The starting design is a 67-residue helical minibinder set against a bacterial carboxymuconolactone decarboxylase-like domain-containing protein. Every structure and binding outcome here is a computer prediction, with nothing measured.

Target sequence: MRRIPTHTVDDAPVASRPLLQKIAQSSPTGRPLNLHAQMAHSPAVLAAYASLRAVTAEHGTFDPKVSWALNLATAVIVGSDYMIGIASRFAHMNGWTEAEIAALRAGTTTGDAKIDALTCVVREAAANSGNVTDAAWKAAQQAGWSDEHLTEAFAFLGLTMFTGYFLNYAQTDTDV

Starting design: DDAERLRRFIDALNAASDSDDEDAFYRAYRTYREEAGGTISEDELWLLFRLHRDPDLREAVLRALDQ

The predicted pose of the binder on its target:
């Protein structure tokens, strides 16, 4: 049962309405997703979410296959079934097989050693308050991930934690 | 056309007896993607996700497409 009511665009706080309307325009019904409809209670929360999504989309360098593996690995640690479902679907649509998605969820090898090294870093960070072992960090470097890649991975870690924690915190009803 | 593609997607979902049937979703999605020429926007993907989970939304969209 959701802990935070869902807003429509028309009944949201005035400061949230322009951004909520922009987000809702992606829907043929004009209705925002439950997540965004709940975030709209706070213009600060809605804007923070939207800004992080926008800048990762505009400035991010990862192939979507990589970024959705990062999102899925993080979502599992967060423990949001909502986010696990979304990230699994996007991973599938970006080239991961069902067996490989099961491996991403379980934290076992996908058969792609380079991506596995990076997902290991974000999985450890999510599970240990941001701390990553030297072994995992060096393995990612040796797999060919640059400082830019390792830094950027934190944005997807952060976006998924922000979103997944909000979903758990607000007890968002599944609508995707 | 776009409207017929979406209608066929919804019909395929309705033919599946369980809205938790991920295999049915991926089969319908693959056909939809092929009919669209292989390119699906993220916004369009979110619509397909919502349609899978929400039978009432499926019905509403079908009514809108039939006018």
């Amino acid at each position: 049962m959701r802990r935070i009511p869902t807003h429509t665009v028309d009944d949201a706080p005035v400061a949230s309405r322009p951004l909520l309307q922009k987000i809702a325009q992606s829907s043929p019904t004009g209705r925002p997703l439950n997540l965004h409809a709940q975030m709209a209670h706070s213009p600060a929360v809605l804007a923070a979410y939207a800004s992080l999504r926008a800048v990762t989309a505009e400035h991010g360098t990862f192939d979507p296959k990589v970024s959705w593996a990062l999102n899925l690995a993080t979502a599992v640690i967060v423990g949001s079934d909502y986010m696990i479902g979304i990230a699994s679907r996007f991973a599938h649509m970006n080239g991961w097989t069902e067996a490989e998605i099961a491996a991403l969820r379980a934290g076992t090898t996908t058969g792609d050693a380079k991506i596995d090294a990076l997902t290991c870093v974000v999985r450890e960070a999510a599970a240990n308050s941001g701390n990553v072992t030297d072994a995992a960090w060096k393995a990612a470097q040796q797999a060919g991930w640059s400082d830019e890649h390792l830094t950027e991975a934190f944005a997807f870690l952060g976006l998924t934690m922000f979103t997944g924690y909000f979903l758990n915190y607000a007890q968002t009803d599944t609508d995707v | 056309d776009d409207a017929e593609r979406l209608r066929r997607f919804i019909d395929a979902l309705n033919a599946a007896s369980d809205s938790d049937d991920e295999d049915a979703f991926y089969r319908a999605y693959r056909t939809y993607r092929e009919e669209a020429g292989g390119t699906i926007s993220e916004d369009e993907l979110w619509l397909l996700f919502r349609l899978h989970r929400d039978p009432d939304l499926r019905e509403a969209v079908l009514r809108a497409l039939d006018q």

The binder sits mainly on its second and third helices. Helix 2 lays F25, Y26 and Y29 across target R89, H92 and M93, while E22 forms a salt bridge with that arginine. Helix 3 covers target F90 with L45, W46 and F49, pairs E42 with target R53, and reaches the target loop around P28. The binder has an R53 of its own, so watch which chain is meant. Each mutant is compared with the parent sequence, meaning the best design so far.

The first mutant combines F25D and Y29I. Both original rings contact target M93, and F25 also meets target R89. The pair is predicted to impair binding. The mutant cannot be placed reliably on the target, so lost aromatic packing is only a plausible explanation.

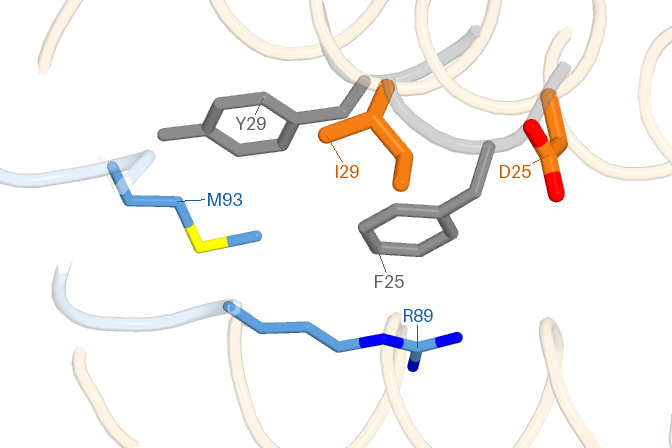
F25D and Y29I overlaid on the earlier pose near target R89 and M93, with old side chains gray, new ones orange and target residues blue. In every panel, a dashed line is a polar contact in that particular model; the text goes by what most predictions agree on, which may be fewer bonds.

L45Q changes a helix 3 leucine resting against target F90 and M93. This is computed to be favorable, and the mutant becomes the parent sequence. Glutamine keeps both contacts and adds a hydrogen bond to target N94, while binder Y29 gains one to the backbone of target M93. The site probably suits a side chain that packs with its stem and bonds with its tip.

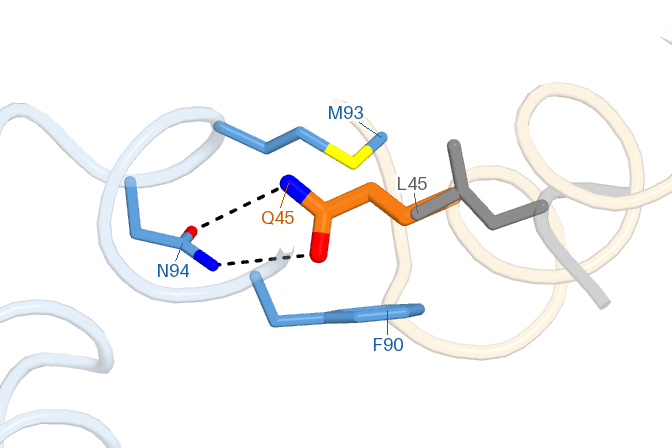
L45Q beside target F90, M93 and N94.

Next, Y26S replaces a tyrosine touching target H92, and R53L replaces the binder arginine lying near the like-charged target R89. Predicted binding is essentially unchanged, so neither is kept. Serine only grazes target H92, while leucine reaches target V176. A loss at one site could be offsetting a gain at the other, or both could be neutral.

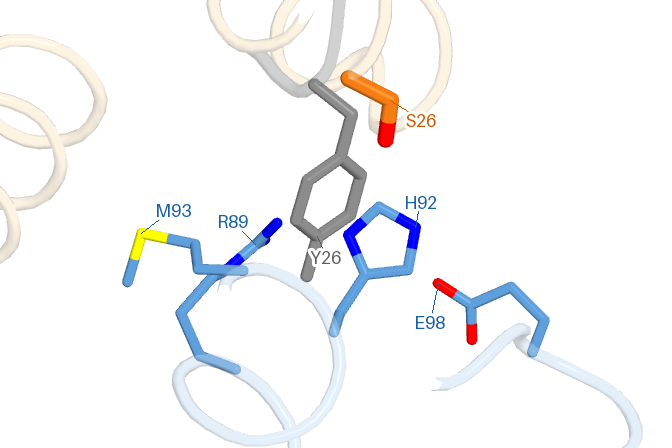
Y26S with target R89, H92, M93 and E98.

R53L, at the same site near target R89, is then paired with F49W, where phenylalanine contacts target I86, R89, F90 and V176. This mutant is expected to be a stronger binder, and both substitutions carry forward. Tryptophan spans target P28, R89, F90 and V176, and leucine also settles against P28. The larger ring may help by bridging the target's helix and loop, and the leucine by removing charge repulsion, but their shares cannot be separated.

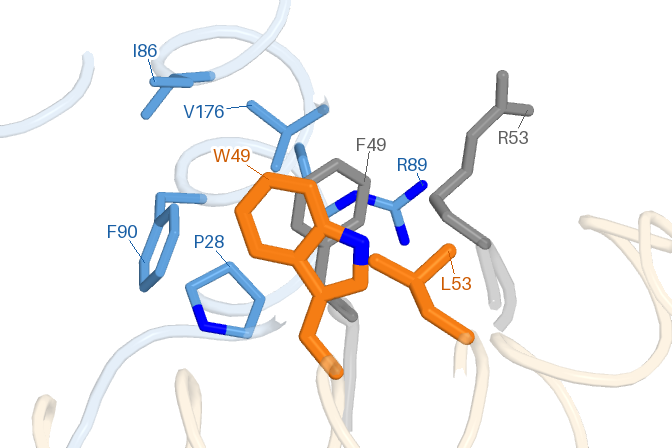
F49W and R53L among target P28, I86, R89, F90 and V176.

Y26A and R33Y both fall in helix 2, where Y26 leans on target H92 and R33 just brushes target M93, N94 and G95. Together they are predicted to impair binding severely. Alanine still meets target H92 and the new tyrosine lies against M93 and N94, but the binder shifts, losing the E22 salt bridge and the Y29 hydrogen bond. The new packing seems poor compensation for that rearrangement.

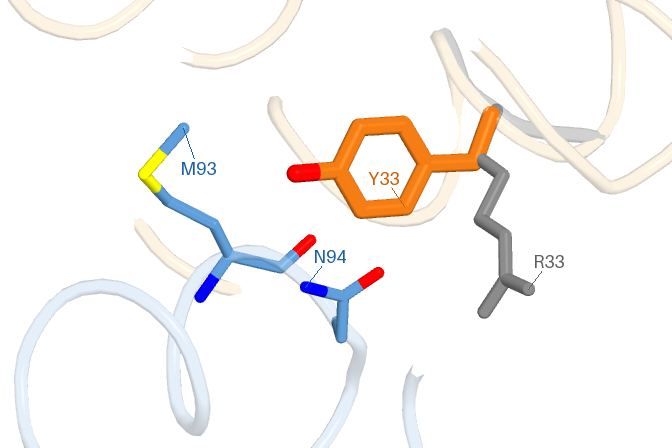
R33Y near target M93 and N94, with the old binder overlaid on the new pose.

R30D in helix 2 and T39P in the following loop change residues with no persistent target contact. The combination is predicted to improve binding and joins the parent sequence. Aspartate forms a hydrogen bond with target H92, while proline stays off the interface. The new bond is a plausible cause, though proline might also contribute by stiffening the loop.

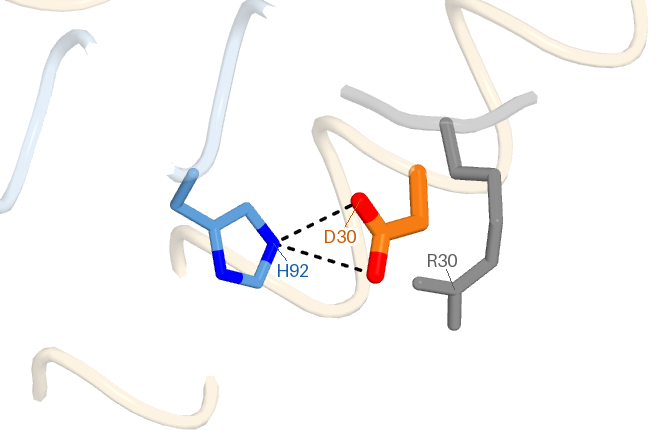
R30D and target H92.

In Y26L with W46M, the outgoing tyrosine contacts target R89 and H92, and the tryptophan contacts target P28 and F90. The computed effect is about neutral, and the parent sequence stands. Leucine retains only target H92, whereas methionine keeps both of the tryptophan's partners, suggesting that position 46 can manage without a large ring.

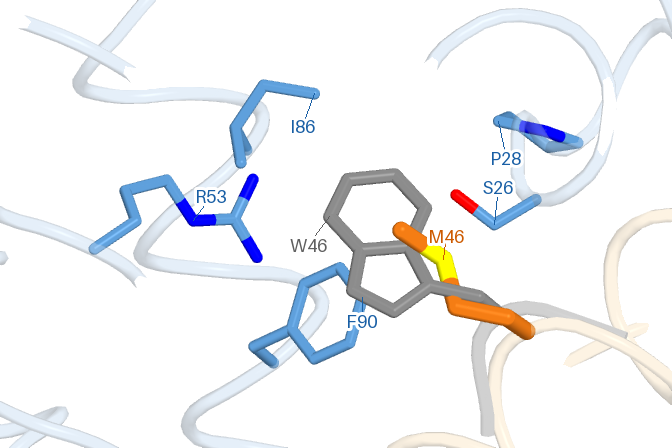
W46M surrounded by target S26, P28, R53, I86 and F90.

F25Q and W49Q put glutamines in place of the ring on target M93 and the ring spanning target P28, R89, F90 and V176. A much weaker binder is expected. Binder Q25 hardly reaches the target, and although Q49 hydrogen-bonds to target R89 and the I86 backbone, it gives up P28 and V176. The pose moves, with binder E22 trading target R89 for R105. Added hydrogen bonds apparently cannot replace the aromatic surfaces.

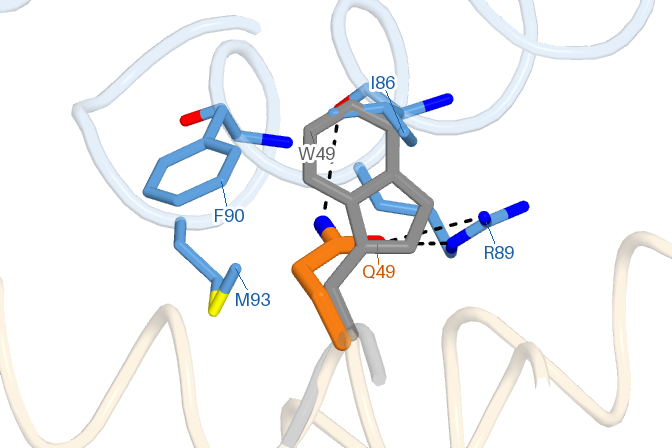
W49Q with target I86, R89, F90 and M93, the old binder superimposed on the new pose.

R8T alters a helix 1 residue with no lasting target contact, and its companion W46V replaces the tryptophan on target P28 and F90. This pair is computed to be favorable, and both enter the parent sequence. Threonine remains off the interface, while valine fits against target S27, P28 and F90. A compact hydrophobic residue seems sufficient here, although the gain cannot be assigned to valine alone.

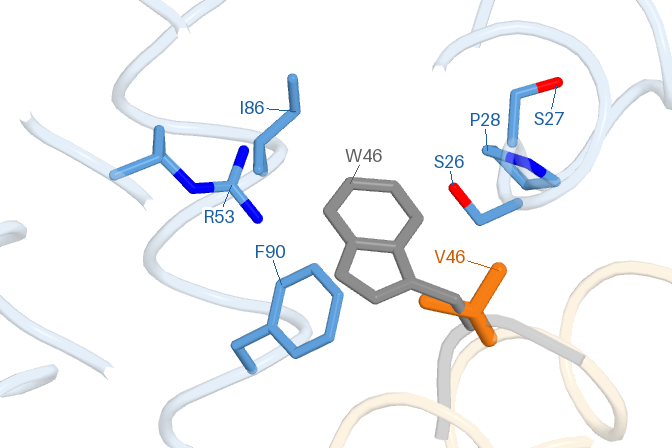
W46V amid target S26, S27, P28, R53, I86 and F90.

I40S changes a loop isoleucine that skims target N94, and L53V shortens the leucine on target P28. The prediction is strongly impaired binding. Serine remains marginal, valine nearly loses target P28, and binder R33 drops a hydrogen bond to the target M93 backbone. Position 53 may need leucine's reach, though serine could also unsettle the binder's loop.

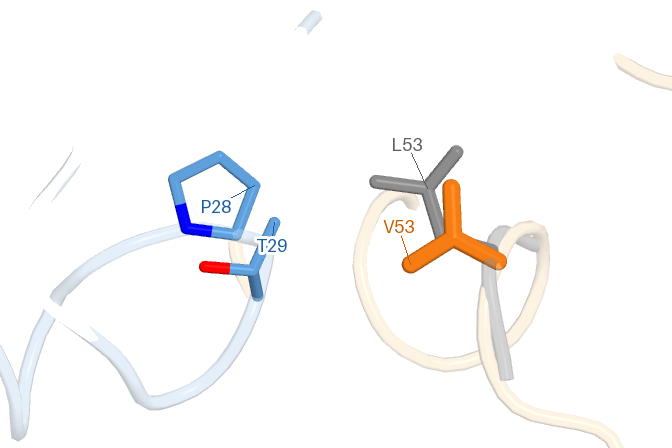
L53V next to target P28 and T29.

S19P places proline at a binder loop position that makes no consistent target contact. Binding is predicted to stay about the same, and the substitution is not retained. Proline does not engage the target either, which probably explains the indifference.

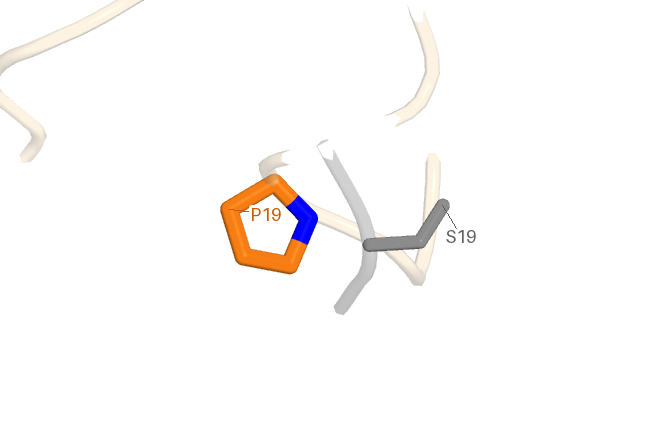
S19P, with no target residue close enough to draw.

Y26R and R50Y replace the tyrosine on target R89 and H92 and the arginine on target P28. The exchange is computed to be highly unfavorable. The new arginine keeps target H92 and forms a salt bridge with target E98, and the new tyrosine covers target P28 and T29. However, binder E42 loses its hold on target R53 and F90, and binder R33 loses its hydrogen bond. Those losses may outweigh the attractive local gains.

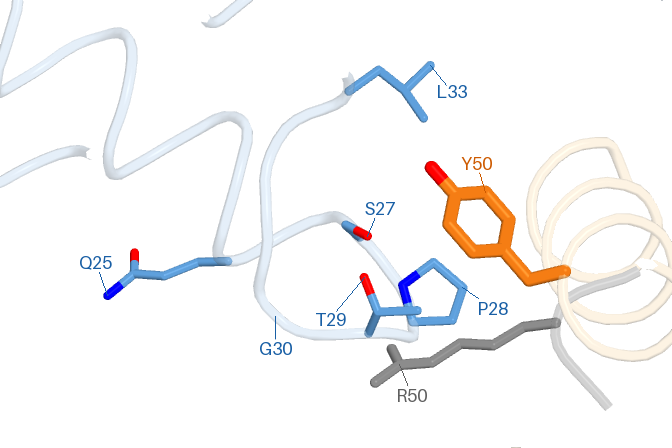
R50Y alongside target Q25, S27, P28, T29, G30 and L33.

F25M with L53S changes the phenylalanine against target M93 and the leucine against target P28. This mutant is expected to be a far weaker binder. No dependable pose emerges, so there are no contacts to interpret, but disturbing nonpolar anchors on both helices is a reasonable guess at the cause.

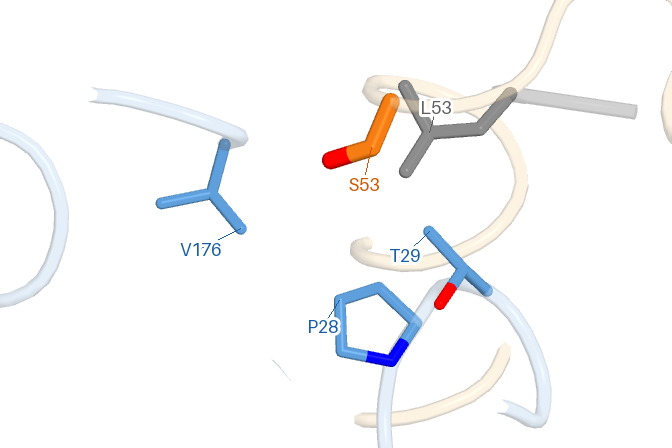
L53S near target P28, T29 and V176.

L53D alone puts a carboxylate where leucine meets target P28. It is predicted to impair binding. Aspartate loses that contact and only brushes target T29. With no second substitution involved, this supports the idea that the proline ring is better matched by a nonpolar partner of sufficient length.

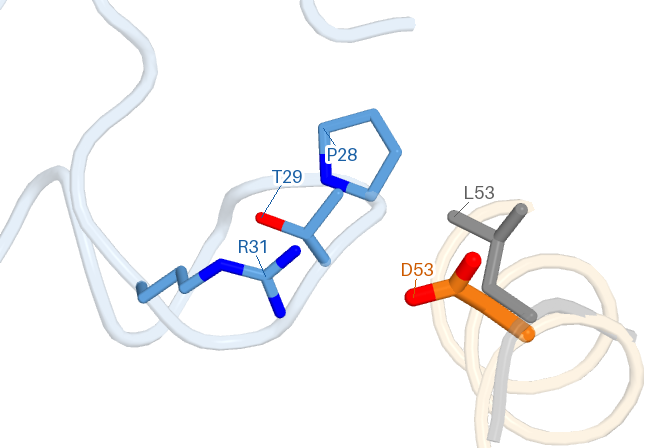
L53D with target P28, T29 and R31.

I40V trims the loop residue at the fringe of target N94. No appreciable change in binding is computed, so isoleucine stays. Valine makes the same glancing contact, suggesting that the extra carbon matters little.

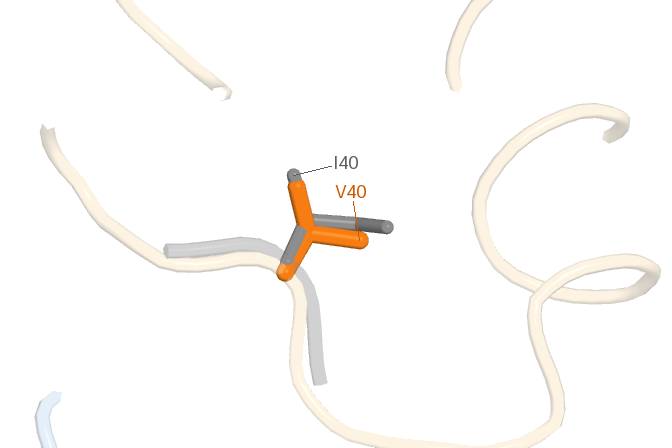
I40V, with no target residue within drawing range.

F25L exchanges the ring on target M93 for an aliphatic side chain. The result is an expected weaker binder. Leucine still touches target M93, and binder D23 now lies near the like-charged target E98. Hydrophobicity alone seems insufficient, perhaps because a flat ring fits methionine better or holds helix 2 in a better position.

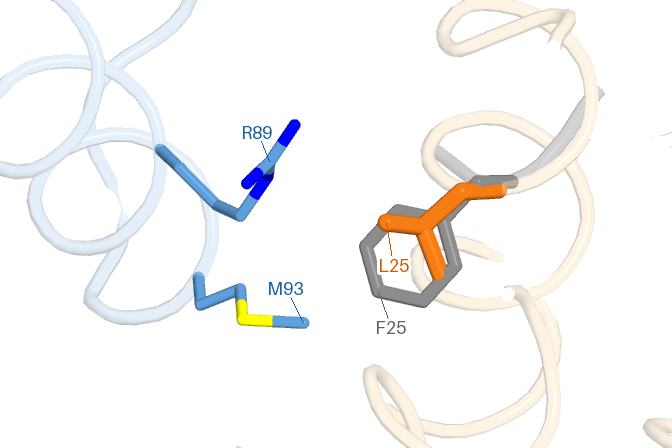
F25L beside target R89 and M93.

I40Q and W49E replace the isoleucine grazing target N94 and the tryptophan that now contacts target P28, I86, R89, F90 and V176. They are computed to be unfavorable together. Glutamine makes no steady contact, while glutamate forms a salt bridge with target R89 and keeps F90 but loses the rest. The binder shifts and its E22 lets go of target R89, so the new charge pair appears merely to displace an existing one while sacrificing packing.

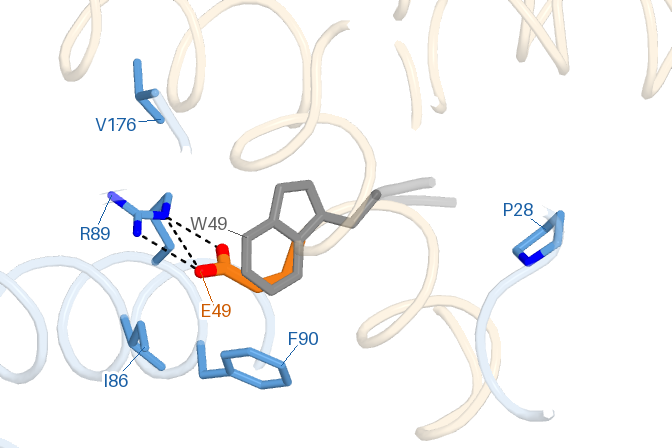
W49E among target P28, I86, R89, F90 and V176.

Y26H and W49Y keep both sites aromatic, changing the tyrosine on target R89 and H92 and the tryptophan lying between target P28 and F90. The pair is predicted to impair binding greatly. Histidine touches only target H92, and tyrosine engages only target R89, with a hydrogen bond. Binder D30 and L53 also lose their partners. Tyrosine probably cannot cover the patch that tryptophan does, though histidine may share the blame.

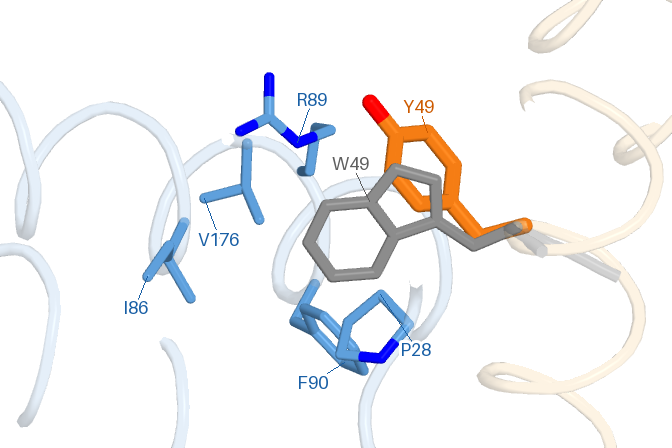
W49Y with target P28, I86, R89, F90 and V176.

The best design overall is the parent sequence established by R8T and W46V, which also carries R30D, T39P, L45Q, F49W and R53L. It is expected to be a much stronger binder than the start, and its interface is modelled with confidence.

Final design: DDAERLRTFIDALNAASDSDDEDAFYRAYDTYREEAGGPISEDEQVLLWRLHLDPDLREAVLRALDQ

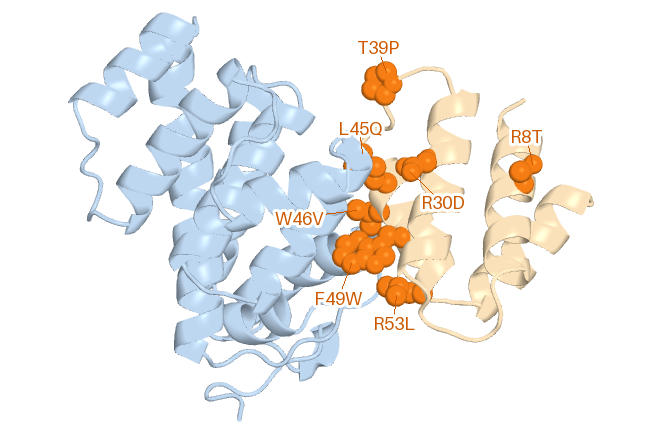
The whole final complex, with the target pale blue, the binder pale orange and side chains that differ from the start as orange spheres.

For this target, the predictions favor a nonpolar center with polar contacts around it. On binder helix 3, that means tryptophan at 49 reaching across target P28, I86, R89, F90 and V176, leucine at 53 against target P28, and a hydrophobic residue at 46, where valine is enough. On helix 2, phenylalanine at 25 is preferred against target M93, with binder Y29 and Y26 covering target M93, R89 and H92. Around the edge, binder Q45 bonds to target N94, binder D30 to target H92, and binder Y29, R33 and Q45 to the target M93 backbone. The binder's acidic E22 and E42 pair with target R89 and R53, respectively.

The predictions argue against smaller or more polar residues at binder positions 49 and 53 and against removing the ring at 25, although much of that evidence comes from paired substitutions. They also disfavor gaining a salt bridge or hydrogen bond at the price of the central packing or the polar contacts already in place.